F31 is the residue to look at first on this target: an aromatic side chain on a helix, with Y27, A28, F34 and E35 close by on the same helix. The target is a YCII-related domain-containing protein from the Terrabacteria group, and the rest of the site wraps around that helix. On one side is the loop D14 to P19. On the other are the loop I41 to L48 and strand residues such as G80 and Y81.

Target sequence: MAKYAFLFIDDGVDYQGAPTPEQQKVYADIFKWFETNGGRIVDGGAELQPTRTATTIRHPNGKATVMDGPFIEAKESVGGYTIFELPDREAAIALAKTWPGHAVEVRSLVEQRDDQNVPADLARR

The binder is a 64-residue minibinder that lays two helices on this site. At the start, its A11, L12, M15, F47 and F50 all touch F31, while R44 forms salt bridges with the target's D10 and E47.

Starting binder, the first baseline: MSAFQRIAREALERMEAAMREVQERAERGEMDPESEREAHRRFRHMFFEFLREMEEERRREERR

In silico complex, binder last:
Amino acid sequence: MAKYAFLFIDDGVDYQGAPTPEQQKVYADIFKWFETNGGRIVDGGAELQPTRTATTIRHPNGKATVMDGPFIEAKESVGGYTIFELPDREAAIALAKTWPGHAVEVRSLVEQRDDQNVPADLARR
Amino acid sequence: MSAFQRIAREALERMEAAMREVQERAERGEMDPESEREAHRRFRHMFFEFLREMEEERRREERR
Repeated sequence: MAKYAFLFIDDGVDYQGAPTPEQQKVYADIFKWFETNGGRIVDGGAELQPTRTATTIRHPNGKATVMDGPFIEAKESVGGYTIFELPDREAAIALAKTWPGHAVEVRSLVEQRDDQNVPADLARR
Repeated sequence: MSAFQRIAREALERMEAAMREVQERAERGEMDPESEREAHRRFRHMFFEFLREMEEERRREERR
């Protein structure tokens, strides 16, 4: 078992009008997708504010520069995330292929080790 | 019905009711472009609220 971040990607489209039947179906399909897979969620994640609210700090030559906006200008952006626990990368990709929304990026989390709380041998260093 | 299934069902019902309300307002000519964009942002907020409920239930099960 390993943990995978599912990064939900917004398409950058400024939708107008009331939700169409097609849009309503996508929302319903997304809720159903989570109904089916909700037992695998280990972190429900968070929603991010739009990229227009972002601030990017860089350290060229060791000096901080501050710029309004996201680190890269793109139409698509991460709007939120959820962490799943799944057997392996193949299972994560298979699950992501069933995502009914616009797009999702799947990335494994760096594996946590619990030995930092116990190791007498690290104390001898 | 599992707790996860109940949470998802209730969240979908809330979302469907919110979408119906927006549609009825639009049919009455009561929606301007800013209100329409806000409605779509609100649907996304409701979705992430639902995800927090799912996580909370998972954590509750882990404590058992």

Every structure here is a model, and every verdict on binding is computed from those models, not measured at the bench. Whether any of these designs binds in reality is unknown.

The first round tries F47L. F47 is on the binder's second helix and packs against the target's I30, F31 and F34. The mutation comes out ahead in the prediction, so L47 joins the baseline. L47 touches the same three residues. Perhaps a smaller greasy side chain fills this spot with less crowding.

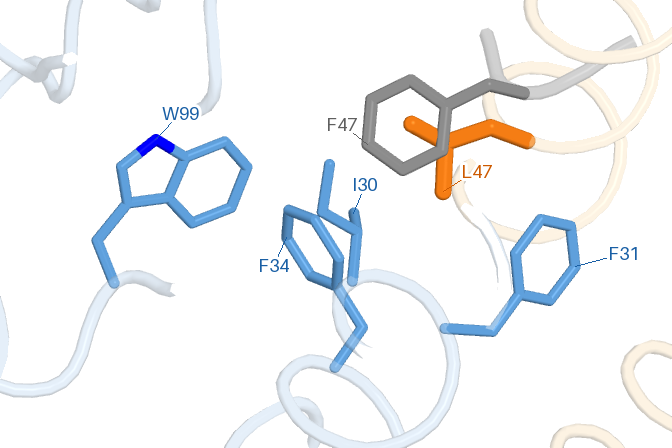
F47L, with the old side chain in gray, the new one in orange and the target's I30, F31 and F34 in blue. Throughout, dashed lines are the polar contacts of just the one model drawn; the text counts only contacts that most of the models share.

Next is V22D, on the first helix, where V22 makes only light contact with the target's A18 and P19. The score hardly moves, and the baseline keeps V22. D22 has no steady contact with the target, while the binder's F43 shifts from P19 towards I30 and F31. Since V22 has little contact to lose, a near-neutral result is reasonable.

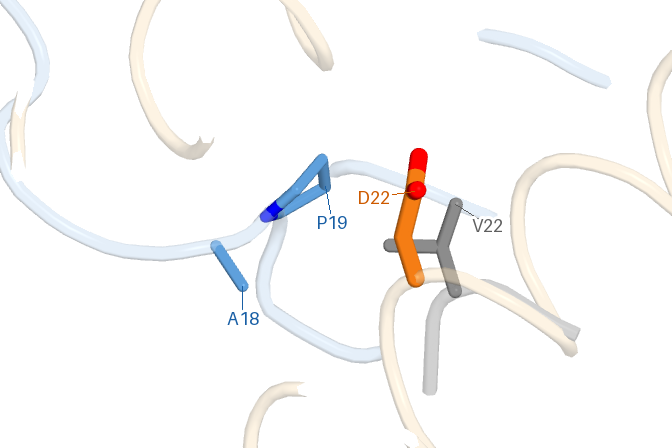
V22D beside the target's A18 and P19.

The third round is F48W. F48 is on the second helix and packs on A46 and E47 in the target's loop and G80 on its strand. The mutation is superior by the score and is carried forward. W48 keeps all three contacts and adds Y81 and T82. The likely reason is size: a larger aromatic side chain covers more of the strand.

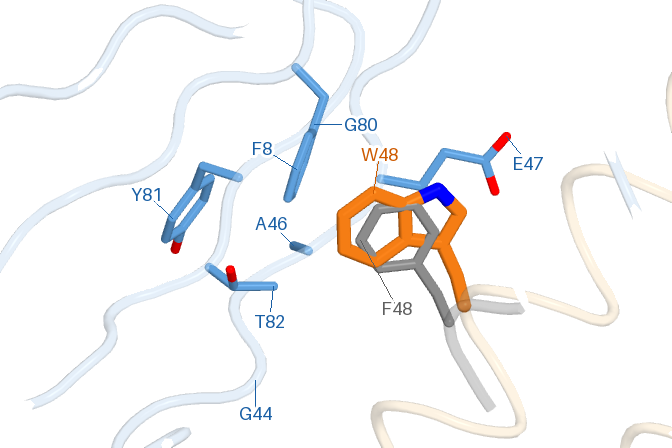
F48W against the target's A46, E47, G80, Y81 and T82.

M19F returns to the first helix, where M19 packs on the target's Q24 and Y27. The prediction calls it a tie, so M19 stays. F19 holds Q24 but trades Y27 for P19, while the binder's M15 picks up Y27 and A28. One greasy side chain replaces another and contacts are redistributed, which may be why little changes overall.

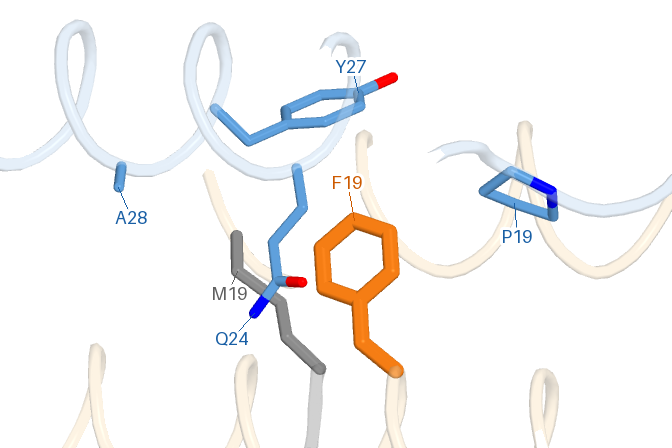
M19F near the target's P19, Q24, Y27 and A28.

W48N revisits the position that now packs on A46, E47, G80, Y81 and T82. It is expected to reduce affinity by a large margin, and W48 stays. The model finds no settled position for N48 against the target. A small polar side chain probably can't replace the broad greasy surface of tryptophan.

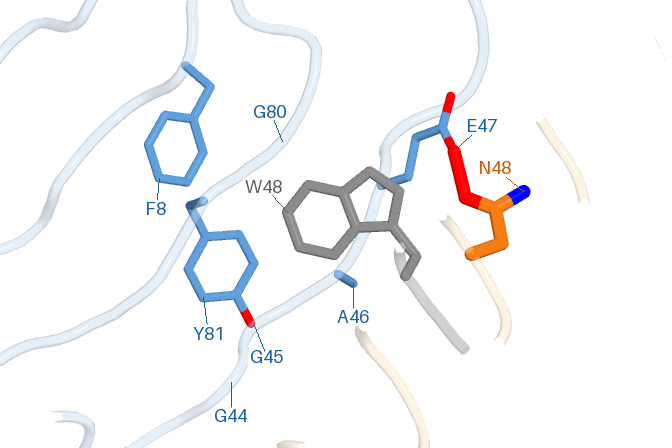
W48N beside the target's A46, E47, G80 and Y81.

In R58Y, the change is near the end of the second helix. R58 packs on V42 in the target's loop, and its side chain hydrogen-bonds to V42's backbone. The mutation comes out behind in the prediction and is dropped. Y58 packs on I41 and V42 but lacks that hydrogen bond, a loss that may outweigh the added contact with I41.

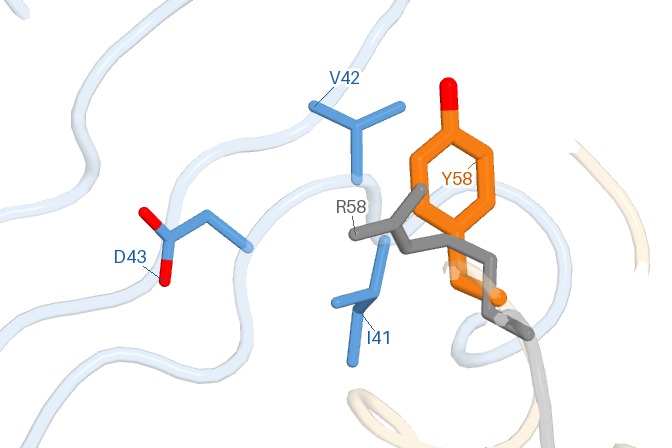
R58Y at the target's I41, V42 and D43.

F43V trims a side chain in the middle of the second helix, where F43 packs on the target's P19, Q24 and Y27. By the score the mutation is superior, and V43 enters the baseline. V43 itself keeps only Y27. Around it, though, M15 now reaches Y27 and A28, and M19 reaches P19. A plausible reading is that the smaller side chain leaves room for its neighbors to settle against the target. The gain comes even though R58 loses its contacts with V42 in this model.

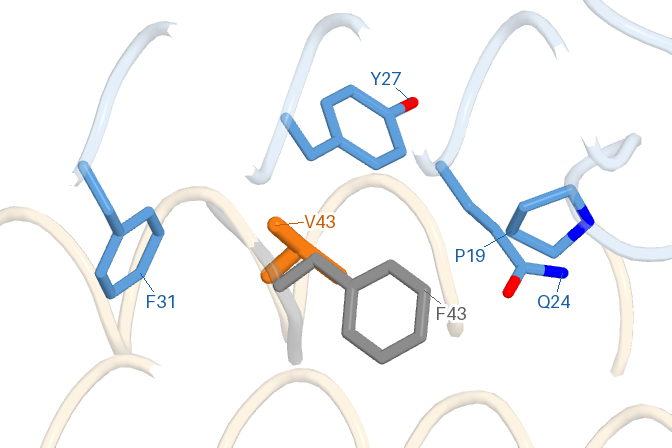
F43V with the target's P19, Q24, Y27 and F31.

Q23R changes a first-helix residue that has no steady contact with the target in the current baseline. The outcome is level, so Q23 remains. R23 does gain a hydrogen bond to the target's Q24. One polar side chain has replaced another, and a single added hydrogen bond may simply be worth little here.

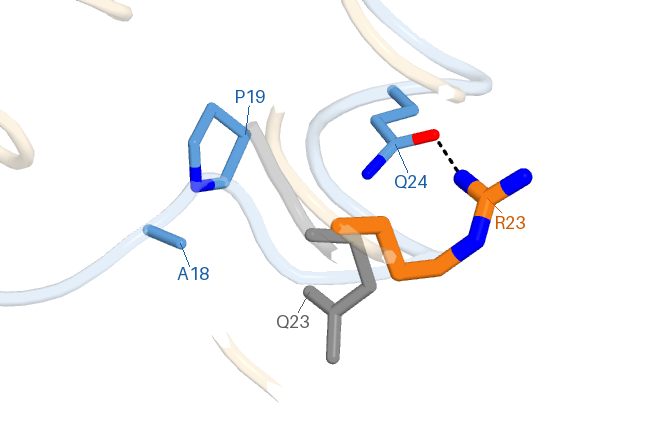
Q23R beside the target's A18, P19 and Q24.

M46I concerns a second-helix residue that only grazes F31. The mutation is inferior by a wide margin, and M46 stays. I46 actually packs more firmly on F31, but elsewhere R44 loses its salt bridge with D10 and W48 loses T82. Isoleucine is branched and stiffer than methionine, so it may disturb the surrounding packing.

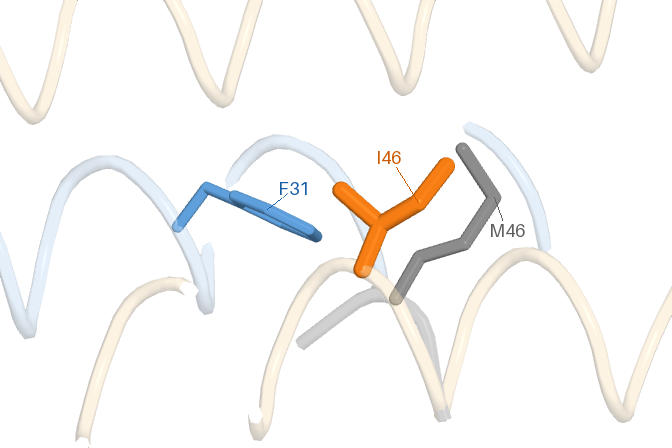
M46I next to the target's F31.

F4R is near the start of the first helix. In the current baseline F4 has no steady contact with the target, though the starting model had it against G38 and G39. This mutation is expected to enhance affinity, and R4 is kept. R4 makes only slight contact with those two glycines, while R58 regains its packing and hydrogen bond at V42. The direct contacts explain little. One possibility is that a charged side chain simply suits this loosely covered edge better than an exposed greasy one.

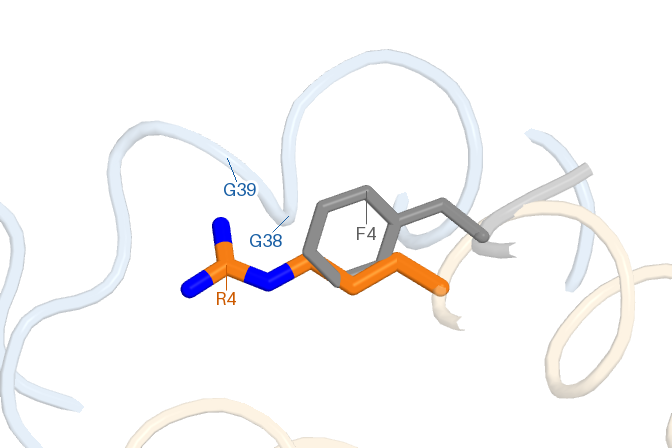
F4R near the target's G38 and G39.

M46L goes back to the residue that grazes F31, this time with leucine. The prediction puts it far behind the baseline, and M46 stays again. L46 touches F31 as lightly as M46 does, so that contact can't account for the drop. Leucine is also branched, and its shape may fit badly among the residues around it.

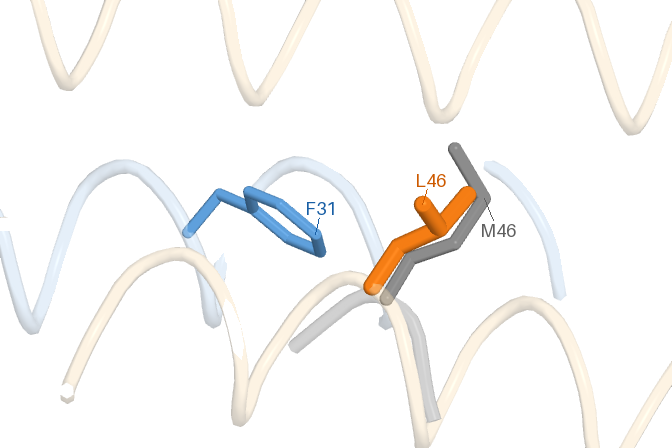
M46L next to the target's F31.

A8V adds a little bulk on the first helix, where A8 packs on the target's E35. It is expected to reduce affinity sharply, so A8 stays. V8 still packs on E35, but L12 loses its contact with A28. There may be room for only a very small side chain here.

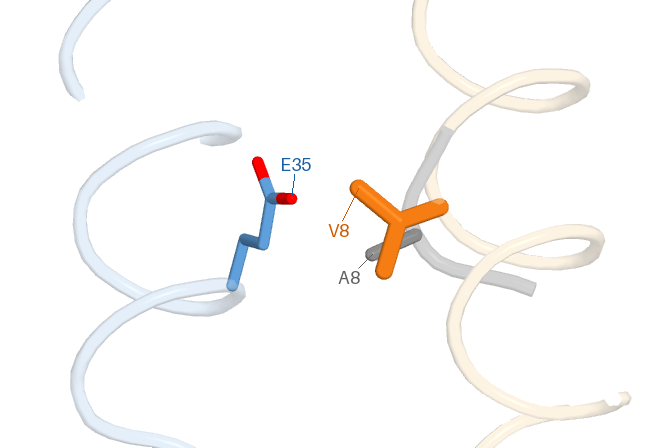
A8V against the target's E35.

L12Y is one turn further along the same helix. L12 packs on the target's A28, F31 and K32. The mutation falls behind the baseline and is not kept. Y12 makes only faint contact with A28 and F31 and loses K32. The bulkier, partly polar tyrosine probably fits this greasy patch less well than leucine.

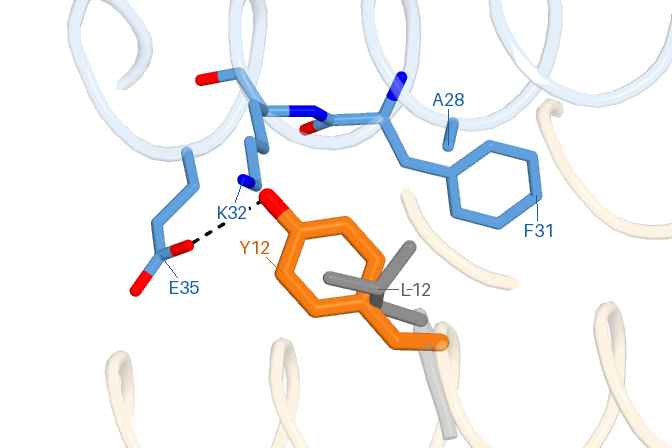
L12Y near the target's A28, F31, K32 and E35.

L47M tests another greasy side chain where L47 packs on I30, F31 and F34. Methionine is inferior by the score, so leucine stays. M47 touches the same three residues, which means the contact list doesn't explain the loss. Methionine's longer, floppier chain may pack less neatly.

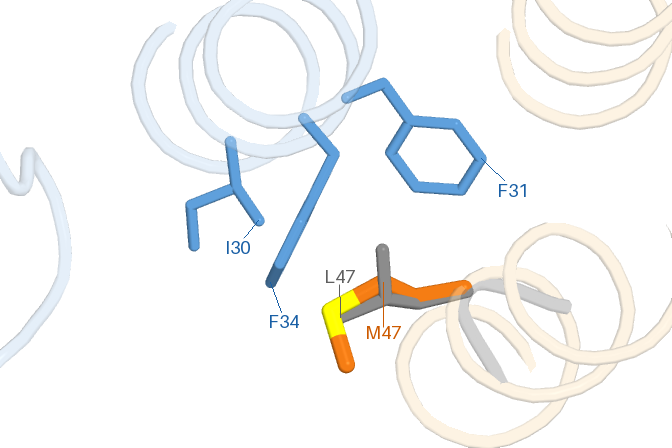
L47M against the target's I30, F31 and F34.

W48H comes back to the tryptophan, which now also reaches the target's F8 along with A46, E47, G80, Y81 and T82. Histidine trails far behind in the prediction, and W48 stays. H48 keeps only A46 and E47. It has an aromatic ring, but a smaller and more polar one, which probably leaves the strand uncovered.

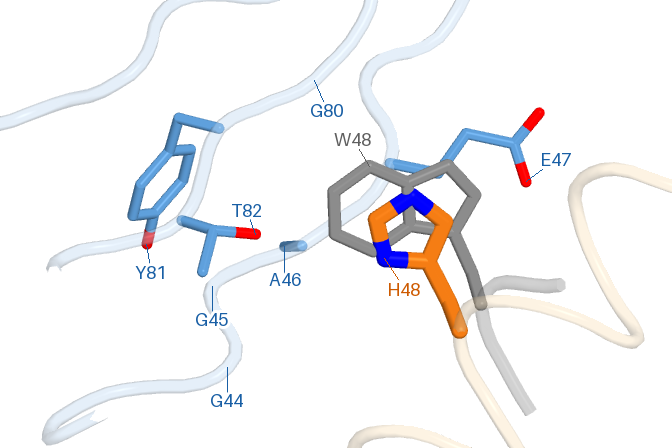
W48H beside the target's A46, E47, G80, Y81 and T82.

F50N replaces a second-helix phenylalanine that packs on the target's F31 and F34. The score comes out about even, and the baseline keeps F50. N50 has no steady contact with the target. In the same model, R9 gains a salt bridge with E35 while R44 loses its own with E47. These shifts may roughly offset one another, but the contacts don't settle the matter.

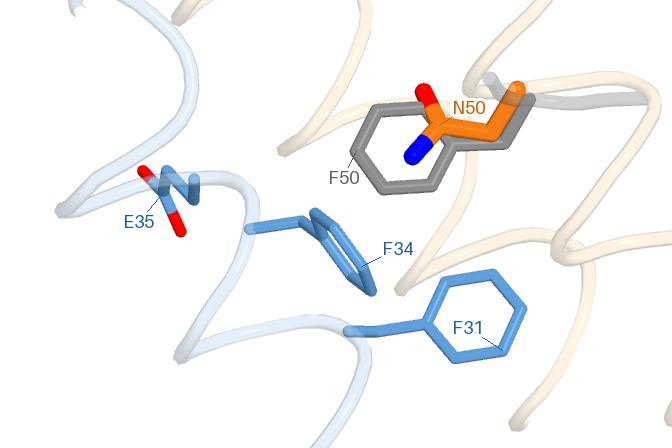
F50N near the target's F31, F34 and E35.

H40R sits against the target's first loop. H40 packs on Y15 and P19 and hydrogen-bonds to Y27 and to the backbone of G17. The mutation comes out behind, so H40 remains. R40 keeps the loop contacts but exchanges the Y27 hydrogen bond for one to the target's Q23, and R44 loses its hydrogen bond to the backbone of G79. The longer, charged side chain may be harder to fit into this spot.

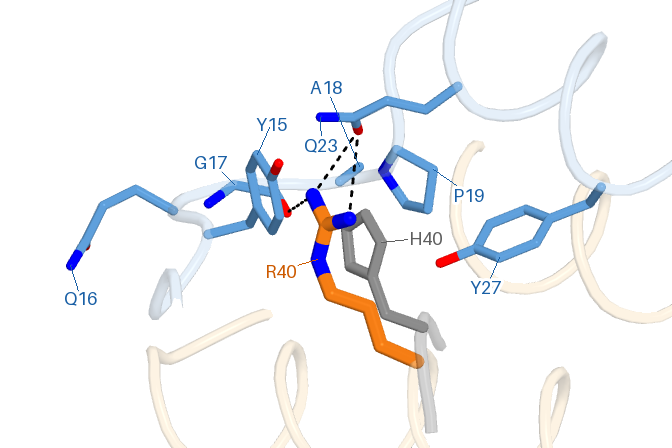
H40R with the target's Y15, G17, P19, Q23 and Y27.

The best design overall is therefore the baseline set at F4R, which carries F47L+F48W+F43V+F4R. It is predicted to be far better than the start.

Final binder: MSARQRIAREALERMEAAMREVQERAERGEMDPESEREAHRRVRHMLWEFLREMEEERRREERR

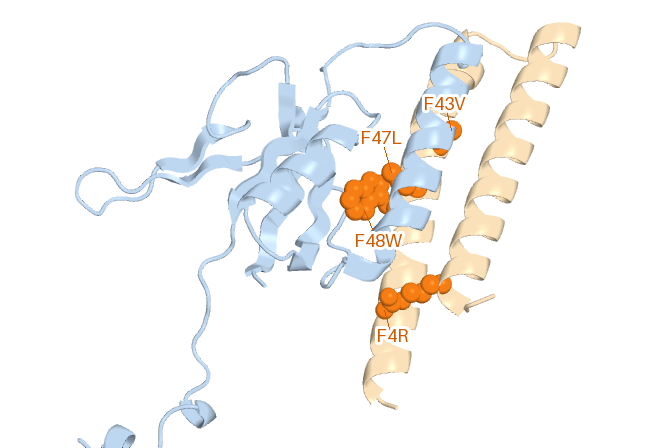
The whole final complex, with the target in pale blue, the binder in pale orange and the side chains that differ from the start as orange spheres.

So what does this target want from a binder? The predictions favor a greasy core over the helix around F31, with leucine at 12 and 47. Tyrosine at 12 does worse, as do phenylalanine and methionine at 47. Position 48 has the clearest preference: a large aromatic side chain over A46, E47 and the G80 to T82 strand, with tryptophan ahead of phenylalanine and both small polar replacements far behind.

Size matters in the tighter spots. Keep alanine at 8, facing E35, and prefer valine to phenylalanine at 43, near Y27. Keep methionine at 46 too, because both branched replacements cost a lot despite its slight contact with F31.

Around the rim, polar groups do well: histidine at 40 by the first loop, arginine at 58 by V42, and arginine at 4, though the reason for that last gain is unclear. R44, with its salt bridges to D10 and E47, looks useful but was never mutated. E55 sits close to D43, which is also negative, so it may be worth testing. Positions 19, 22, 23 and 50 tolerate the single changes tried, which makes them reasonable places to adjust other properties. The main things to avoid are polar side chains at 48 and extra bulk at 8.